Shaping a minibinder against a DUF3168 domain-containing protein

We start with a helical minibinder of 68 residues, which lays its first two helices against strands and loops of a DUF3168 domain-containing protein from Desulfovibrionaceae. Every structure and every effect on binding described here comes from computation, with no experiment behind it.

Target: MLTLASAVDFETALLRTLREDAGLSALVGNKVFPLAIPAGNYLPCVTFQRLGGRPANTLAGPSGLEEIDLLIDAWARDYHEAKAVAKAVRAAMPPSGPWFSAHLIEDQDLYEDGTNYFRVNMEFKVWFLETE

Starting design: SRERQRQLRQILPLLQRAKATTKNPRRVLRAVERVFREFSDEDFAGDPDLKRSFLELREELKEMVARQ

Predicted complex (target, then binder):
Amino acid sequence: MLTLASAVDFETALLRTLREDAGLSALVGNKVFPLAIPAGNYLPCVTFQRLGGRPANTLAGPSGLEEIDLLIDAWARDYHEAKAVAKAVRAAMPPSGPWFSAHLIEDQDLYEDGTNYFRVNMEFKVWFLETE
Amino acid sequence: SRERQRQLRQILPLLQRAKATTKNPRRVLRAVERVFREFSDEDFAGDPDLKRSFLELREELKEMVARQ
Repeated sequence: MLTLASAVDFETALLRTLREDAGLSALVGNKVFPLAIPAGNYLPCVTFQRLGGRPANTLAGPSGLEEIDLLIDAWARDYHEAKAVAKAVRAAMPPSGPWFSAHLIEDQDLYEDGTNYFRVNMEFKVWFLETE
Repeated sequence: SRERQRQLRQILPLLQRAKATTKNPRRVLRAVERVFREFSDEDFAGDPDLKRSFLELREELKEMVARQ
């Protein structure tokens, strides 16, 4: 594992993982955004949100181990396209990758009436070990 | 529980890779020690190879720390 020798935070590791995945980038390019879809024409795309985390260093001395509850949404104007993006997200998220370990806890297909966007919501349990 | 055991299986490869690349084995050892504090013997019990893997990792890290 090469990419965490610097003090890379989880969000940076996640963005690299998702944007560098060939399958996902073929569908969404580099359109992976924190929290919200930017104004403009960005579909299909992926958004992510850290729902919460436990303090990694509540013990004497820092350990760098973090437990993260992560929400990822796949967005598209078409249901089958949203499902294809979600499948590519699941394939890109490593169960035991070089950056972090992620496990899919739950997913849900949604339709957003206000925008007419289709959304596949995915919740992951992530463990991340911060480098120095 | 099954969820807790799954979490241990998520954590183990992260710490194994960290051990292989770290310049600060004491920090990785602290992460391993946190696992033993936060997860109970019951969390390990369904997979004895899992506990053994964490124990071996701890001992290897202790040796690395002693060499520094």

On the binder's first helix, Q10 hydrogen bonds to the target backbone at S101 and K125, while I11, L14 and L15 cover a hydrophobic patch formed by target F100, W127 and L129. From the second helix, R27, R30 and R34 reach the target backbone at E130, P62 and L65, respectively. This is our first baseline, the best design so far, from which a variant is made and against which it is judged.

1. T22H+R27Q+R34V+V35D is computed to be strongly unfavorable. In the baseline, R27 and R34 hydrogen bond to the target backbone, and V35 sits at the edge of target L65. The variant cannot be placed reliably, so we have no new contacts to inspect. Losing those arginines and bringing a charge near a leucine could both contribute.

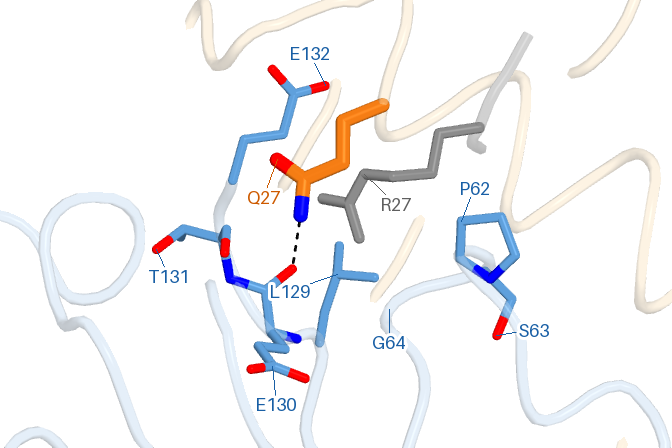
R27Q near target S63 and E130, with the old side chain in gray, the new one in orange and target residues in blue. Each close-up shows one of several predicted models, with close polar atoms joined by dashes; the text counts only contacts that most of the models share.

2. For Q7D+P13G+R34E, the computed effect is favorable. Where Q7 only grazed the target, D7 makes a salt bridge to target K125 and a hydrogen bond to W127, despite the like charge of nearby E67. G13 gives up the proline's contact with target S96, and E34 trades a hydrogen bond to target L65 for contact with L59. The salt bridge is a plausible contributor, though nothing isolates it. All three replacements enter the baseline.

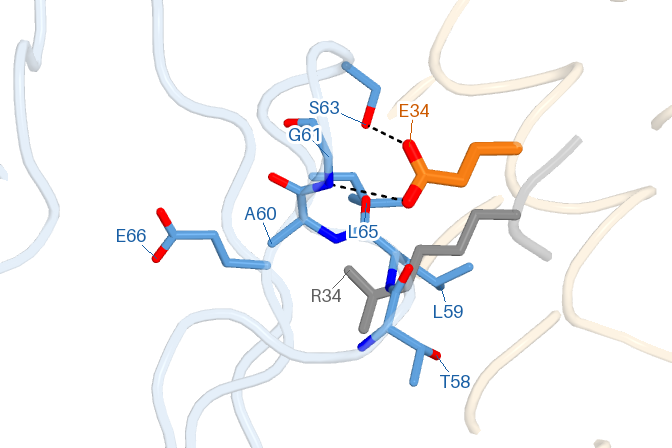
R34E beside target L59, S63 and L65.

3. Next, N24L+E34M is computed to be unfavorable. In the binder's loop, N24 hydrogen bonds to target E132, whereas leucine merely brushes L129. M34 lies against target N57 instead of L59, and the whole binder shifts, with Q10 losing a hydrogen bond to target S101. The polar side chains may help hold the binder in register.

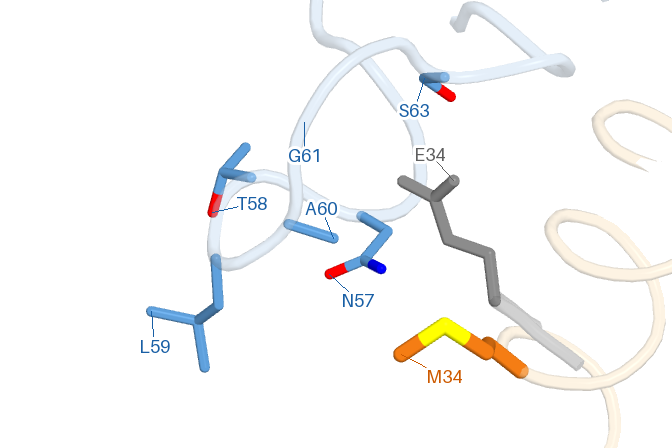
E34M with target N57, L59 and S63.

4. L14F+A31Q+F39I comes out strongly unfavorable in the calculation. L14 normally nestles among target W99, F100, W127, F128 and L129, while A31 lies near target L129 and F39 touches target W127. No dependable placement emerges for the variant, so crowding by the larger residues at binder positions 14 and 31 is only a guess.

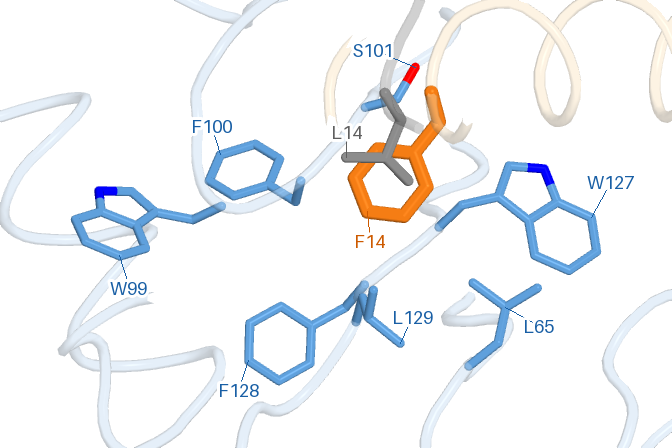
L14F among target F100, W127 and F128.

5. The pair R17N+A18L is computed to be favorable. On the first helix, the shorter asparagine keeps the arginine's hydrogen bond to the backbone of target G97 and adds one to S96. L18 rests against target L129, which alanine scarcely reached. A polar group for exposed backbone and a leucine for a hydrophobic neighbor both make chemical sense, and we carry both forward.

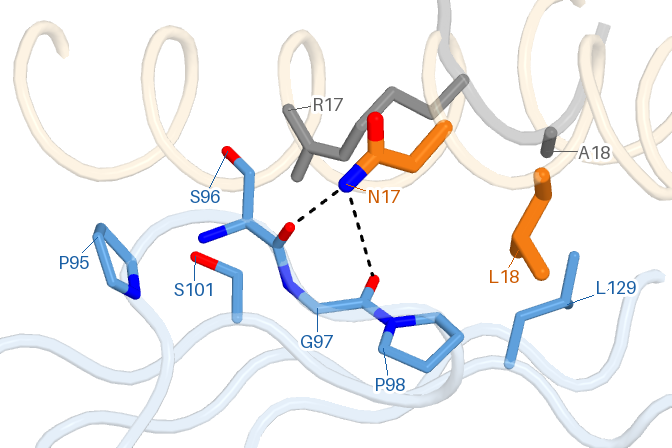
R17N+A18L facing target S96, G97 and L129.

6. With R4T+R6E+E34K, the computed result is strongly unfavorable. Binder position 4 has no lasting contact either way, but E6 loses the arginine's contact with target H103. In this baseline E34 hydrogen bonds to target G61 and S63; lysine bonds to the backbone of target L59 and A60 instead. Either charge reversal could be responsible.

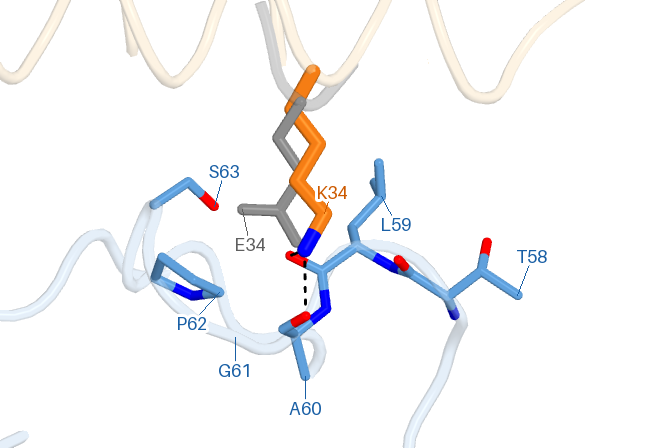
E34K beside target L59, A60, G61 and S63.

7. G13P+L18A+E34R, which restores three starting residues, is computed to be unfavorable. Proline regains contact with target S96, but binder N17 loses its hydrogen bonds to that loop. A18 hardly reaches target L129, and R34 only skims the loop that glutamate held. The recovered contact apparently cannot pay for these losses.

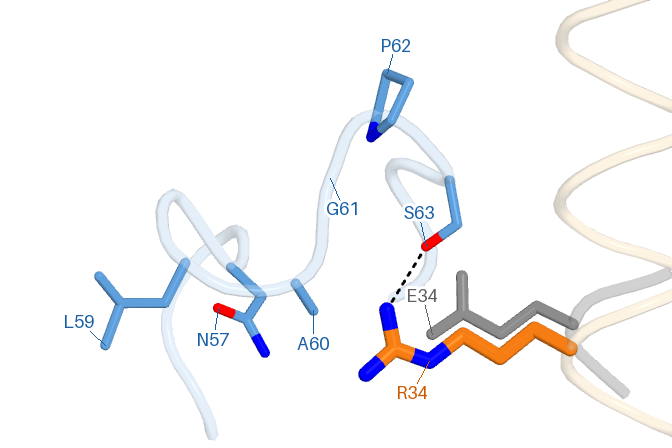
E34R near target N57, A60 and S63.

8. The calculation finds L18A+E34R+F39Y unfavorable. A18 again falls short of target L129, R34 exchanges the glutamate's contacts for a backbone hydrogen bond at target A60, and Y39 loosens the contact with target L59. Since this variant shares L18A+E34R with the previous one, we can suspect that at least one of those replacements is costly.

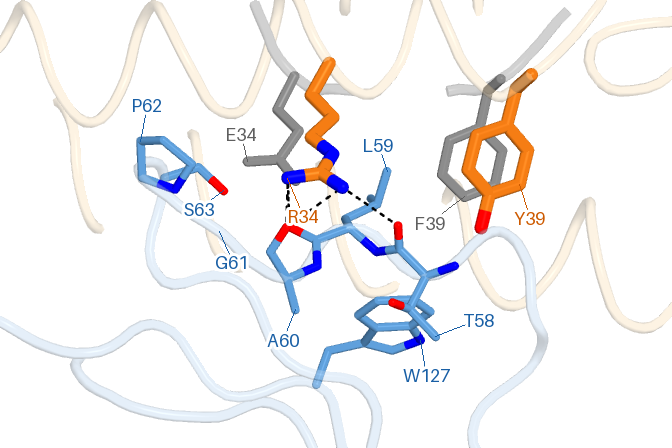
E34R+F39Y with target L59, A60 and W127.

9. R4Q+R27V is computed to be roughly neutral, and the baseline stays. Binder position 4 remains out of contact. V27 gives up the arginine's hydrogen bonds to the backbone of target S63 and E130, but lies against L129 and T131. Nonpolar contact seems able to stand in for polar contact here.

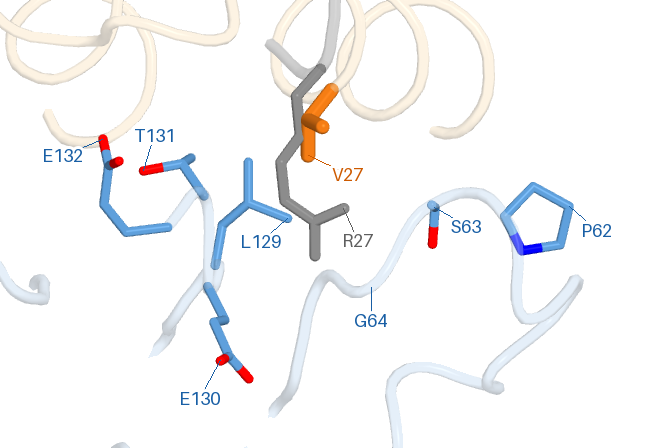
R27V beside target L129, E130 and T131.

10. For Q10P+L55E, we get a strongly unfavorable prediction. Proline keeps a main-chain hydrogen bond to target S101 but cannot make the glutamine's side-chain bonds, and the salt bridge from binder D7 to target K125 disappears too. Proline may also distort the first helix. Binder position 55, on the fourth helix, makes no steady target contact, though a charge there could disturb the fold.

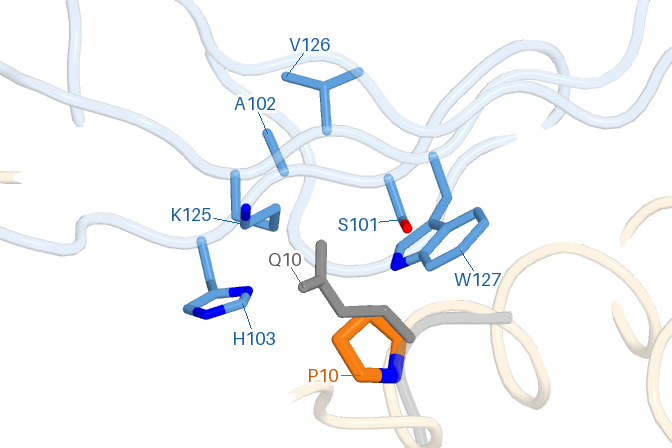
Q10P against target S101, H103 and K125.

11. Q10I+F39V is also computed to be strongly unfavorable. Isoleucine still touches target H103 and W127, but the hydrogen bonds to S101 and K125 are gone. The smaller V39 nearly loses target L59, although binder R4, L8 and I11 now meet it. This suggests that nonpolar contact is a poor substitute for hydrogen bonding at binder position 10.

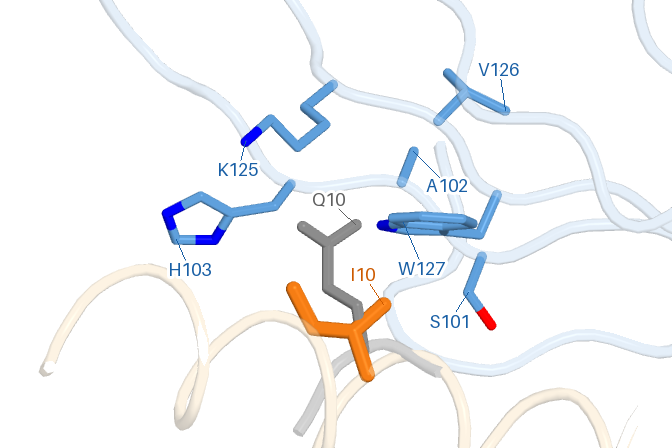
Q10I with target S101, H103 and W127.

12. Taken together, I11L+L18M+A31Y+E34A is computed to be unfavorable by a wide margin. L11 keeps target W127 but loses L65, M18 stays on target L129, and A34 forfeits the glutamate's hydrogen bonds. The bulky Y31 reaches target S63, G64 and E130, while the binder shifts and Q10 loses its bonds to the target backbone. New local contacts may come at the expense of the overall fit.

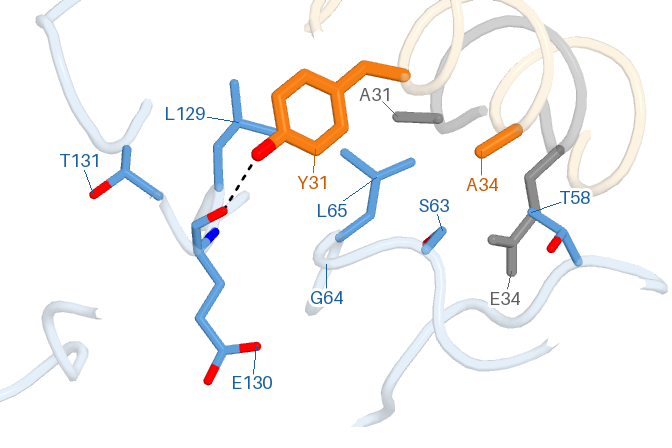
A31Y+E34A among target S63, G64, L65 and L129.

13. The computed outcome of R6E+A31Q+E34V is strongly unfavorable. The replaced residues had contacted target H103, L129 and the loop around S63, respectively. Without a trustworthy model of the new complex, contacts cannot explain the result, though enlarging binder A31 again accompanies a large loss.

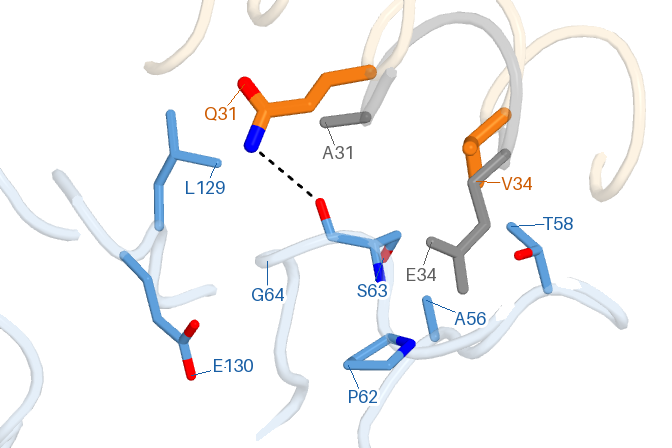
A31Q+E34V near target T58, S63 and L129.

14. D7W+L18V+E34H+E38F is computed to be unfavorable. Tryptophan leans on target K125 and W127 but cannot form the salt bridge. V18 still meets target L129, H34 touches target S63 without hydrogen bonding, and F38 largely lets go of target L59. Aromatic rings seem to offer less here than the acidic groups they replace.

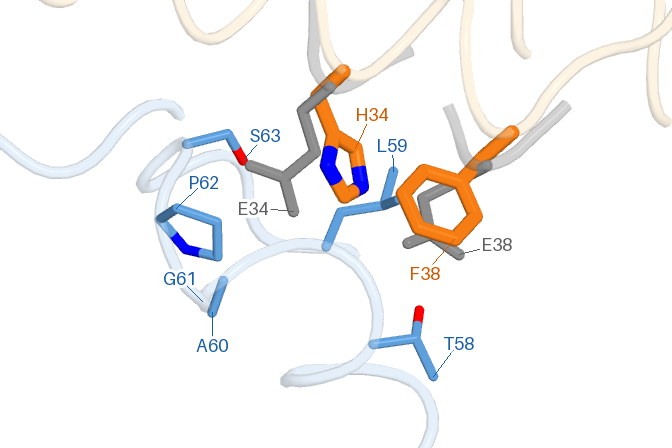
E34H+E38F beside target L59, G61 and S63.

15. With Q10V+N17M+R27S, the prediction is strongly unfavorable. V10 touches target S101 and W127, M17 lies on target P98, and S27 is almost out of reach. All three positions lose their hydrogen bonds. Since binder R27 was replaced with little net effect in variant 9, the other two replacements are the likelier causes.

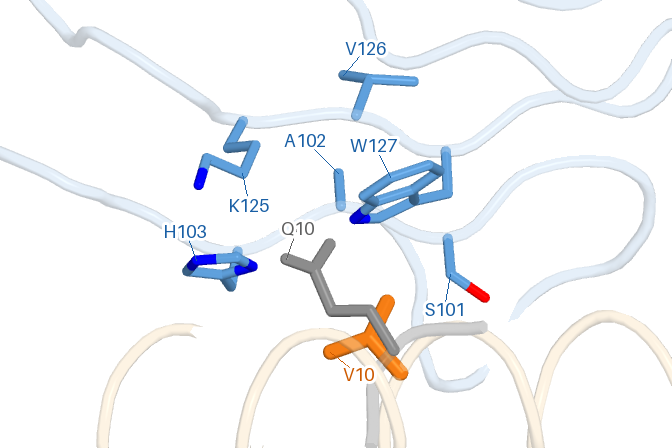
Q10V facing target S101, K125 and W127.

16. D7E+L14V+L18N is computed to be strongly unfavorable. E7 keeps its charge but loses the salt bridge to target K125 while staying near target E67, so side-chain length may matter. V14 remains in the aromatic patch, and N18 sets a polar amide against target L129. Those contacts persist, but probably bury less hydrophobic surface than the leucines did.

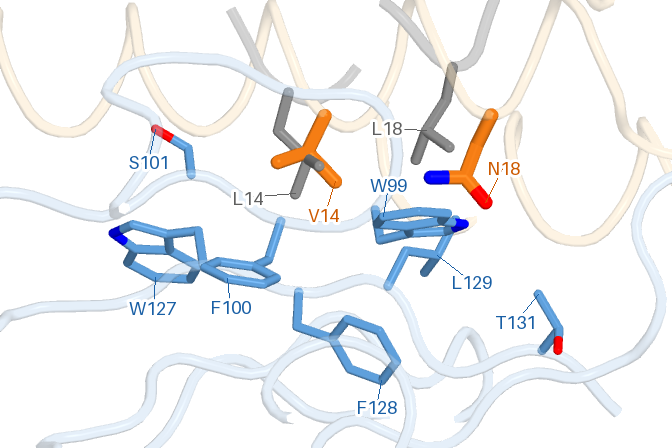
L14V+L18N with target F100, W127 and L129.

17. The calculation rates I11K+A31R strongly unfavorable. In the baseline, I11 sits against target L65 and W127, and A31 against target L129. The variant finds no convincing arrangement on the target, plausibly because long, charged side chains are costly to bury on this hydrophobic surface.

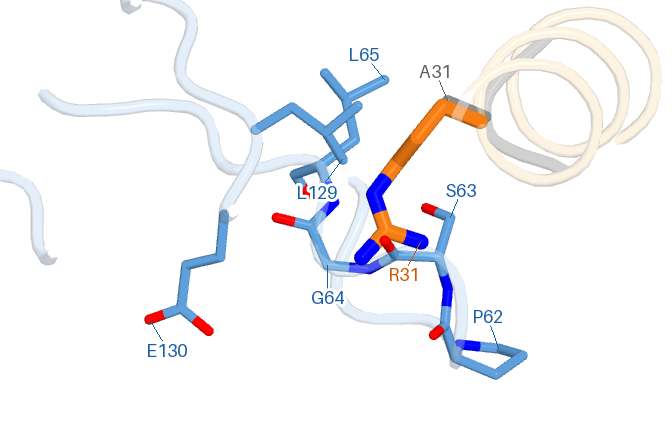
A31R near target S63, L65 and L129, with the variant laid onto the baseline's pose.

18. Q10S+T21I+D49A+E59A is computed to be favorable. S10 hydrogen bonds to target S101 through its main chain and also bonds to target H103, so it keeps a polar attachment in place of the glutamine's. I21 reaches target P98 and W99, where threonine had no lasting contact, and binder N17 and L18 also settle against P98. Binder positions 49 and 59, on the fourth helix, stay off the interface. We cannot divide the credit, and all four replacements are kept.

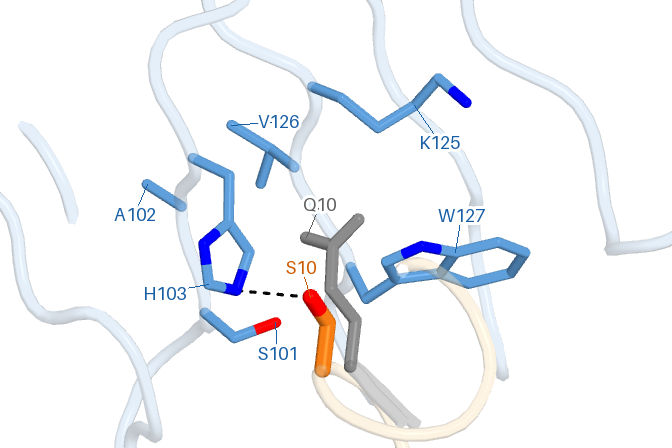
Q10S beside target S101, H103 and W127.

That last variant is the best overall, with a confidently modelled interface and predicted binding far more favorable than at the start. It combines Q7D+P13G+R34E, R17N+A18L and Q10S+T21I+D49A+E59A.

Final design: SRERQRDLRSILGLLQNLKAITKNPRRVLRAVEEVFREFSDEDFAGDPALKRSFLELRAELKEMVARQ

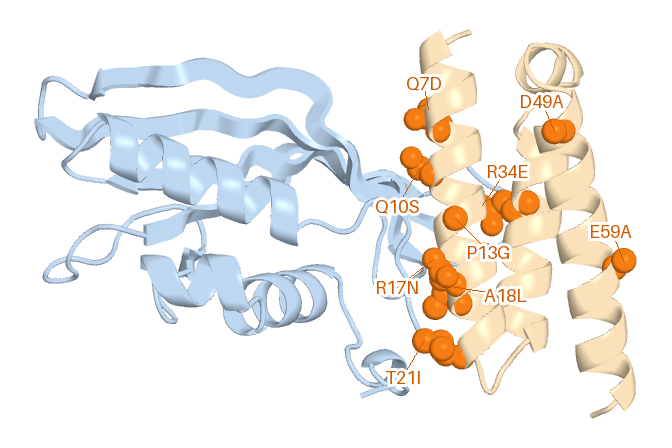
The final complex, with the target in pale blue, the binder in pale orange and side chains that differ from the start as orange spheres.

So what does this target want? The replacements came in groups, so each preference is an inference. The predictions favor a hydrophobic stripe along the binder's first helix: I11 on target L65 and W127, L14 among target F100, W127 and F128, L18 between target P98 and L129, and I21 on target P98 and W99. Beside that stripe they favor polar partners: aspartate at binder position 7 for target K125, which binder E3 also pairs with in the final model; serine or glutamine at position 10 for the target strand bearing S101 and H103; and asparagine at position 17 for the backbone of target S96.

On the second helix, the predictions favor a small alanine at position 31, against target L129, and glutamate at position 34, beside target L59 and S63, while binder position 27 appears to accept arginine or valine. They argue against nonpolar residues or proline at binder position 10, bulk at 31, charged or polar groups within the hydrophobic stripe, and giving up D7 or E34.